# Fitting a helical minibinder to an RnlA/LsoA toxin domain

An arginine at the end of a helix stood out on this target, with a cluster of the binder's glutamates gathered around it. The target was an RnlA/LsoA DBD domain-containing protein from Candidatus Beckwithbacteria, annotated as a bacterial toxin RNase, and the binder was a two-helix design of 81 residues. Every structure and every change in binding came from computation, and none from experiment.

Target sequence: MESILTLDYLHSKLWFQALPSAQKELLQQSLFILEDVDLSNKTFYDYSFIIMPAAKAYEGFVKDLLLKLQLISQAQYEGRRFRVGKALNPQLAQKAPDGHEILYDDLAQVFRSEEMAAMLWQTWKLCRNRIFHYFVKDKQHITLPDAKKRLQQIVITMEEIAKALAEV

Starting binder: MRRRRRRRRRRREEFLEELEEELEEELESLAEQAAQLAAFLASNPNISESQFRYFIKEIILLIQEMREIAEELEDVEEEER

Computed backbone of the complex, before any changes:
């Protein structure tokens, strides 16, 4: 079975073709880096660098989605104060006072699917990097298989959201 | 009523704690991104001056966003008191 982490796969998809050029380039950059790493005999301590371009593309994708669904204004979209993580967080949505601007429940309502809202949030969490301190006993680093799984999840989420939008 | 006031205070405290955690996660993510970009610049001395300036500008923007998040964290901590 062929991997979805290939240029051939992405170029065959209408949702990918419809992405803004910057997002296309960033997602492709993650795939180029992955290919180079796969062909290399070098071993890295942390493979998060493979995910970083795709994660930036995903952030833009989510902002574009929220703007298209009219859940954020053009000013919020263009501004520096909007935070995807804050907007998508279901724990914030559950605890927020009335009149909050956490968008998790709005997304679930628009898609008529808690699963879609949860997928957007879980994929965002995979996009995050953490600071490592060499004094911390519980250090976490991204293995190559982990990086591949996260990159896969980004592609799957973008594809599933694009499919869901066609049905709204 | 005392029971209703206690539930409202506890819910507000839980929200502020979750918001603080969310902001801390975002701050850590931006710091890691800035660090990785700086490491890229340090290991690639042959990039053009225009590319160097572009990446420095990106680092500055990340640091500026980190500062805004830190200010929001201070506001959240103030509300917790």
């Amino acid at each position: 079975m062929e991997s979805i982490l290939t240029l051939d796969y992405l170029h065959s998809k209408l949702w990918f073709q419809a992405l803004p050029s910057a997002q296309k380039e960033l997602l492709q950059q993650s795939l180029f880096i992955l290919e180079d790493v796969d062909l290399s005999n070098k071993t890295f301590y942390d493979y998060s660098f493979i995910i970083m371009p795709a994660a930036k593309a995903y952030e833009g994708f989510v902002k574009d989605l929220l703007l298209k669904l009219q859940l954020i204004s053009q000013a919020q979209y263009e501004g520096r104060r909007f935070r995807v993580g804050k907007a998508l967080n279901p724990q914030l949505a559950q605890k927020a006072p009335d009149g909050h601007e956490i968008l998790y429940d709005d997304l679930a309502q628009v898609f008529r699917s808690e699963e879609m809202a949860a997928m957007l949030w879980q994929t965002w969490k995979l996009c995050r990097n953490r600071i490592f301190h060499y004094f911390v006993k519980d250090k976490q680093h991204i293995t190559l298989p982990d990086a591949k799984k996260r990159l896969q999840q980004i592609v799957i989420t973008m594809e599933e959201i694009a499919k869901a939008l066609a049905e709204v | 009523m005392r029971r209703r006031r206690r539930r409202r205070r506890r819910r507000r405290e839980e929200f502020l704690e979750e918001l603080e955690e969310e902001l801390e996660e975002e701050l850590e993510s931006l710091a890691e991104q800035a660090a990785q970009l700086a490491a890229f610049l340090a290991s690639n001395p042959n990039i053009s001056e225009s590319q160097f300036r572009y990446f420095i500008k990106e680092i500055i923007l990340l640091i500026q966003e980190m500062r805004e998040i830190a200010e929001e964290l201070e506001d959240v901590e103030e509300e917790e008191r």

That arginine was the target's Arg128. To one side, the binder's first helix lay across target Leu92 and Lys95, and to the other it reached target Met52. The second helix met target Lys56, Arg83 and Lys86. Each round mutated the incumbent, the best design so far, and was judged against it.

## Along the first helix

Round 1 tried E28P, at a binder glutamate with no lasting target contact. The variant was predicted to bind more weakly, and the model could not place it reliably on the target. Proline cannot donate a backbone hydrogen bond, so it probably disrupted the helix carrying much of the interface.

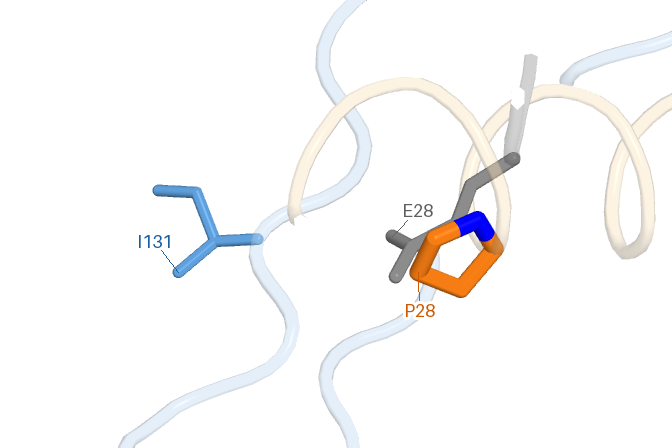
This close-up shows E28P near target Ile131, with the old side chain gray, the new one orange and the target blue. Only one of the repeated predictions is pictured each time, with dashes for its possible hydrogen bonds; the discussion ignores those that don't recur across predictions.

Round 2 combined E14Y/L19E. Binder Glu14 had rested against target Lys95, and Leu19 against target Lys86 and Leu92. By the model, this design was less likely to bind, and again no dependable arrangement emerged. Putting a charge against Leu92 may have been costly, but the two mutations were never separated.

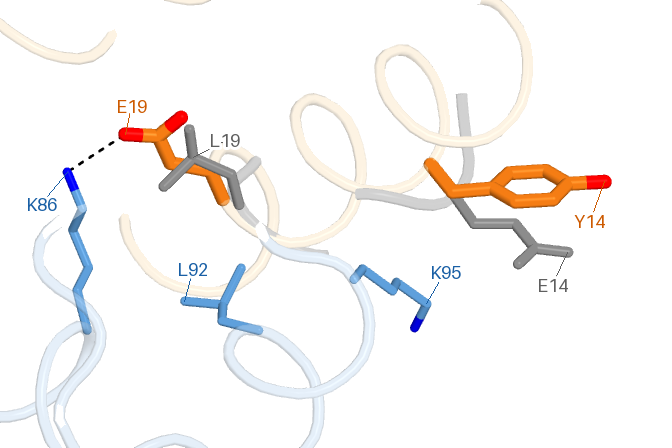
E14Y/L19E is shown with target Lys86, Leu92 and Lys95.

Round 3 made Q36V, replacing a binder glutamine that hydrogen-bonded to target Ser48 and leaned on Met52. The design was predicted to bind more tightly and became the incumbent. Valine sat against target Asp46, while binder Leu37 gained contact with target Met52 and binder Phe40 with target Phe44. Binder Glu22 lost its hold on target Gly85 and Lys86. The smaller side chain plausibly let this hydrophobic stretch settle closer.

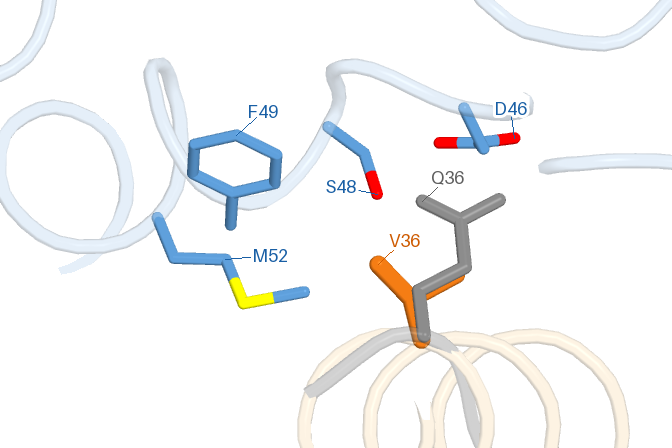
Q36V is shown with target Asp46, Ser48, Phe49 and Met52, the old binder overlaid on the new pose.

## Around the target's arginines

In round 4 came E22D/E32P. Binder Glu22 had hydrogen-bonded to target Asn89, and Glu32 had lain against target Arg130. The pair was expected to hurt. Asp22 kept the Asn89 bond and touched target Leu92, and Pro32 met target Phe132, but binder Glu68 lost contacts with target Arg80 and Arg83. Another mid-helix proline was the natural suspect, though it was not tested alone.

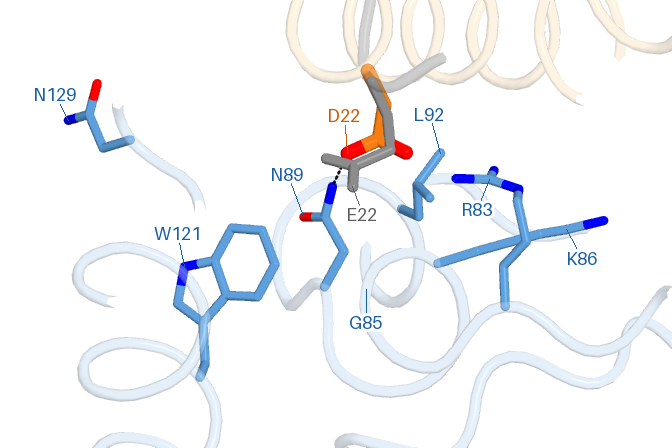
E22D is shown with target residues including Lys86, Asn89 and Leu92.

Round 5 paired L30D/E68D. Binder Leu30 had only grazed target Arg128, while Glu68, on the second helix, had a salt bridge to target Arg80 and a backbone hydrogen bond with Arg83. The model rated the result more likely to bind, and both mutations were carried forward. Asp30 formed a salt bridge with Arg128, Asp68 preserved its predecessor's polar bonds, and binder Glu65 no longer crowded the like-charged target Glu59. An acid facing an arginine offered an appealing explanation, but the credit belonged to the pair.

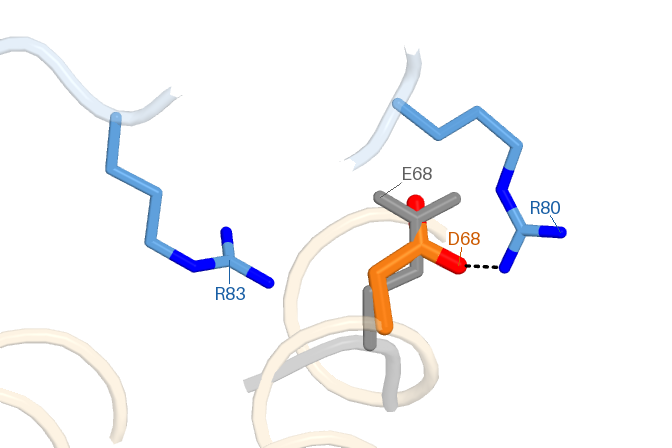
E68D is shown with target Arg80 and Arg83.

## The phenylalanine patch and the middle of the site

Round 6 introduced E32Y/F40L. Binder Glu32 now had no persistent partner, whereas Phe40 nestled against target Phe44 and Phe49. Binding was predicted to be far weaker. Tyr32 hydrogen-bonded to target Ser48 and touched Asn129 and Ile131, but Leu40 made no stable contact. The binder shifted, and its Asp30 and Ser29 both lost their bonds to target Arg128. The tyrosine's new contacts may have come at the price of the old fit.

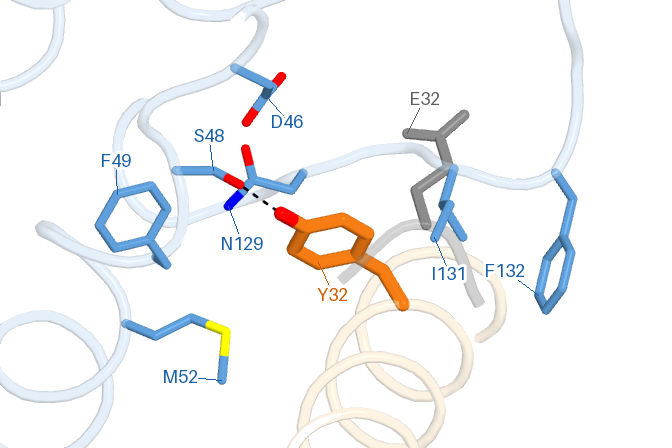
E32Y is shown with target residues including Ser48, Asn129 and Ile131.

Round 7 took F40L alone, removing the same binder ring from target Phe44 and Phe49. This was expected to hurt, though less severely than the double mutation. Leucine merely brushed Phe49, and the bridge from binder Asp30 to target Arg128 disappeared again. Being hydrophobic was apparently not enough here, and the patch seemed to need the reach and flat face of a ring.

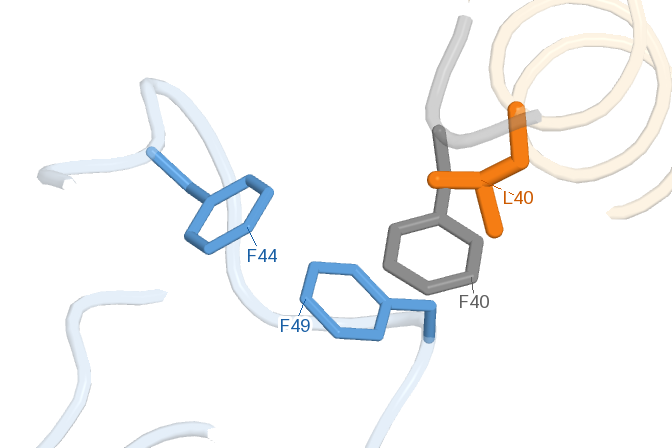
F40L is shown with target Phe44 and Phe49.

Round 8 tested E18M/E26Y. Binder Glu18 had lain against target Gln91, Leu92 and Lys95, forming a salt bridge with the lysine. Glu26 had only skimmed target Arg83, Gly85, Lys86, Trp124 and Arg128. The variant was much less likely to bind, by the model. Met18 kept the same neighbors without the salt bridge, and Tyr26 pressed against Arg83, Gly85, Trp124 and Arg128. Removing two acids from so basic a surface probably outweighed the added packing, although neither mutation could be blamed individually.

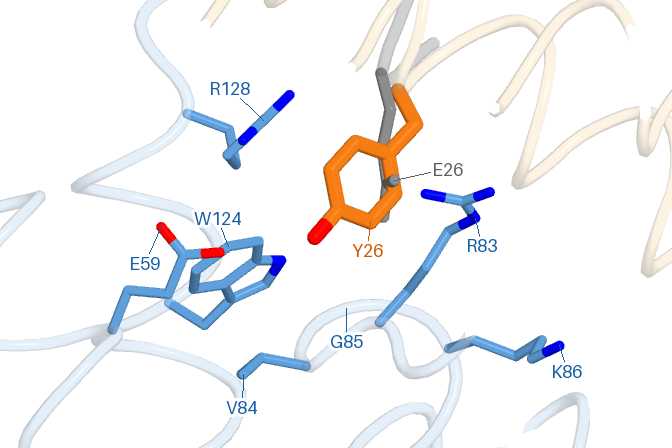
E26Y is shown with target residues including Arg83, Gly85, Trp124 and Arg128.

Round 9 returned to the binder's unengaged Glu32 with E32W. The prediction was weaker binding. Tryptophan hydrogen-bonded to target Asp46 and touched Asn129 and Ile131. Binder Ser29 switched from the backbone of target Arg128 to that of Asn129, and binder Asp30 lost its bridge, even as Glu22 gained one to Arg128. As with tyrosine, a large ring here seemed to pull the helix away from its earlier seating.

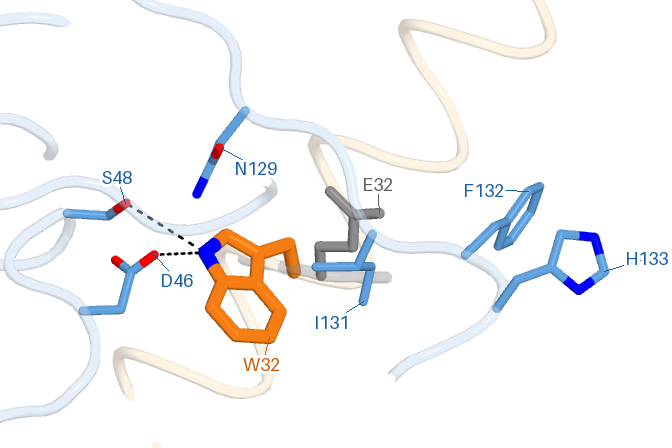
E32W is shown with target residues including Asp46, Asn129 and Ile131.

## The second helix and the pocket by Asn89

Round 10 made Q51N/Y54W on the second helix. Binder Gln51 had lightly touched target Gln29, Ile33 and Asp36, and Tyr54 had rested on target Leu26, Gln29 and Pro53. Together, the mutations were expected to hurt. Asn51 had no lasting contact, and Trp54 retained only Leu26. The shorter amide may have fallen out of reach, or the larger ring may have fitted poorly in this setting.

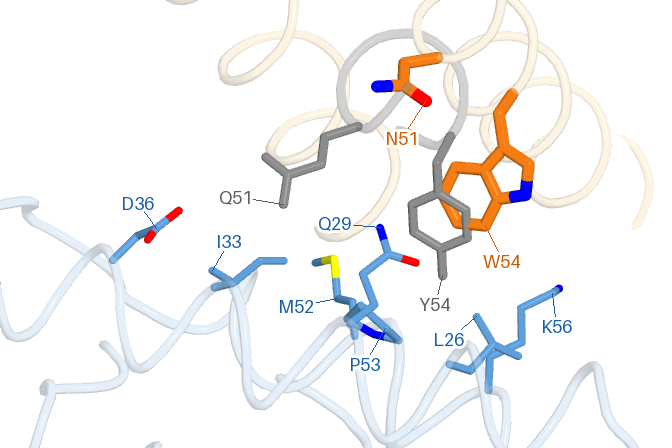
Q51N/Y54W is shown with target residues including Leu26, Gln29, Ile33 and Pro53.

Round 11 tried E22H/Y54W, replacing the same binder tyrosine along with the glutamate bonded to target Asn89. This design was predicted to bind more tightly, and it took over as incumbent. His22 kept the Asn89 bond, added one to the backbone of target Lys86, and fitted against Gly85, Lys86 and Leu92. Trp54 now touched target Leu26, Pro53 and Lys56. Histidine, a compact ring that can also hydrogen-bond, plausibly suited this partly polar pocket. Since Y54W had appeared in both a loss and a gain, its own effect remained uncertain.

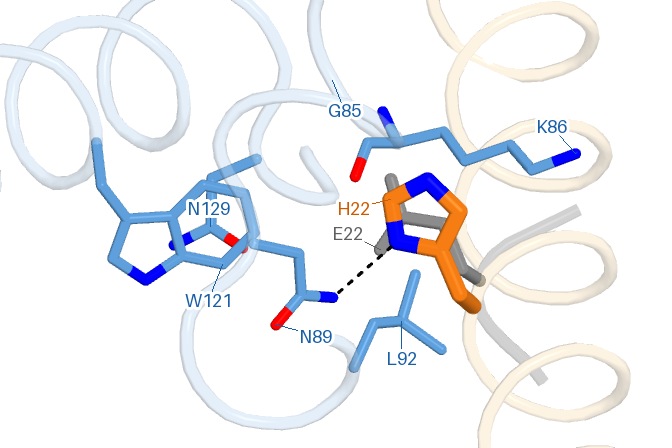
E22H is shown with target residues including Gly85, Lys86, Asn89 and Leu92.

## Near Lys95

Round 12 applied F15Y to a binder ring lying on target Leu92, Lys95, Ala96 and Pro97. Predicted binding was about the same, so the incumbent stayed. Tyrosine kept those neighbors, suggesting that the ring did the work and the hydroxyl added little.

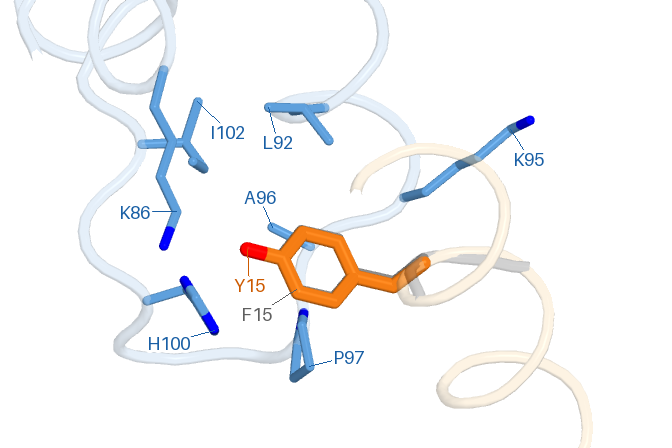
F15Y is shown with target residues including Leu92, Lys95, Ala96 and Pro97.

Round 13 made R8K, at a binder arginine with no regular target partner. The model found it about equally likely to bind, and it was not kept. Lysine was just as unengaged, as might be expected of a swap that preserved charge outside the interface.

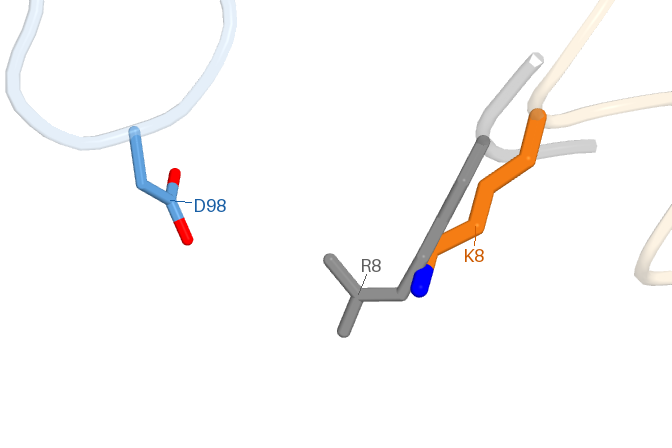
R8K is shown near target Asp98.

Round 14 extended this to R8K/R11H, also replacing a binder arginine that only glanced off target Lys95. The pair was expected to make little difference, and the incumbent remained. Lys8 stayed free and His11 made the same faint contact, so both positions appeared peripheral.

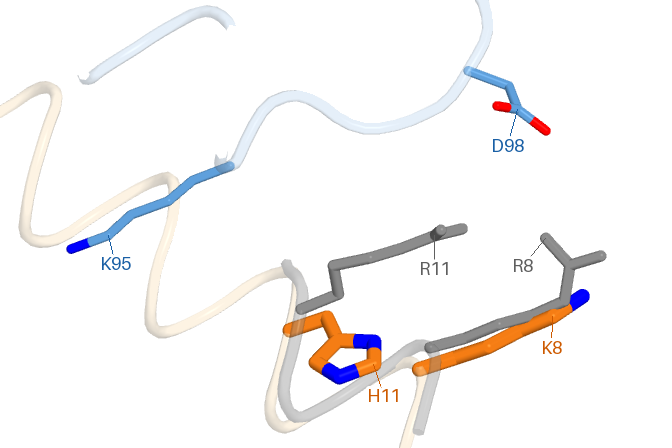
R8K/R11H is shown with target Lys95 and Asp98.

## Beside Met52

Round 15 tested L37I, where the binder's leucine lay against target Phe49 and Met52. The variant was predicted to bind more tightly and became the incumbent. Isoleucine kept only Met52, but binder Phe55 now met Phe49, and binder Gln51 hydrogen-bonded to target Gln29. Binder Gln33 lost a bond to the backbone of target Cys127. The residue's own contacts did not explain the gain, but its altered shape may have let the second helix draw closer.

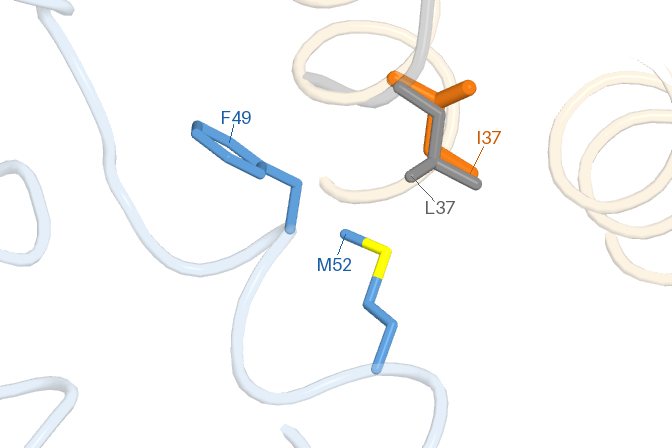
L37I is shown with target Phe49 and Met52.

## What the target wanted

The best design overall carried E22H/L30D/Q36V/L37I/Y54W/E68D. It was predicted to bind far more tightly than the starting binder, with a confidently modelled interface.

Final binder: MRRRRRRRRRRREEFLEELEEHLEEELESDAEQAAVIAAFLASNPNISESQFRWFIKEIILLIQEMRDIAEELEDVEEEER

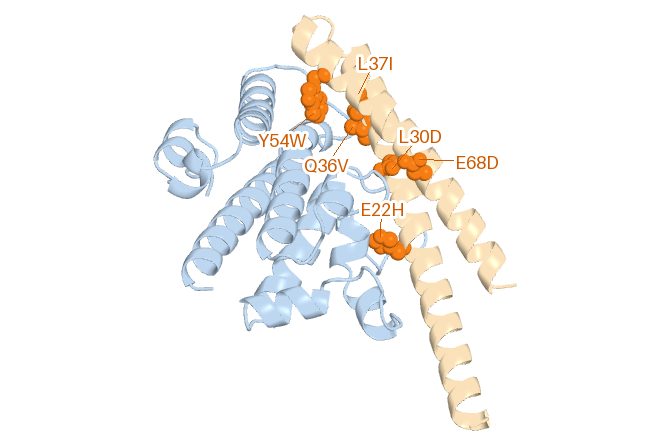
The final complex is shown with the target pale blue, the binder pale orange and the mutated side chains as orange spheres.

The predictions favored hydrophobic packing at both ends of the site. At one end, binder Val36, Ile37, Phe40 and Phe55 covered target Phe44, Phe49 and Met52, with compact branched side chains preferred at 36 and 37 and a ring at 40. Binder Trp54 lay nearby, over target Leu26 and Pro53. At the other end, target Leu92 was met by binder Leu19 and by either phenylalanine or tyrosine at 15, with His22 adding hydrogen bonds.

Along the basic surface, the favored design offered acids: binder Glu18 to target Lys95, Asp30 and Glu65 to Arg128, Glu26 and Glu72 to Arg83, Glu58 to Lys56, and Asp68 to Arg80. Most of these pairings were not tested individually, and binder positions 8 and 11 tolerated the swaps tried.

The predictions argued against proline within the first helix, bulky rings at binder position 32 and leucine in place of Phe40. From paired mutations only, they also discouraged a charge at 19 and the loss of the acids at 18 and 26. Extra contacts at one position were no advantage, in these models, when they unsettled the fit around the target's Arg128.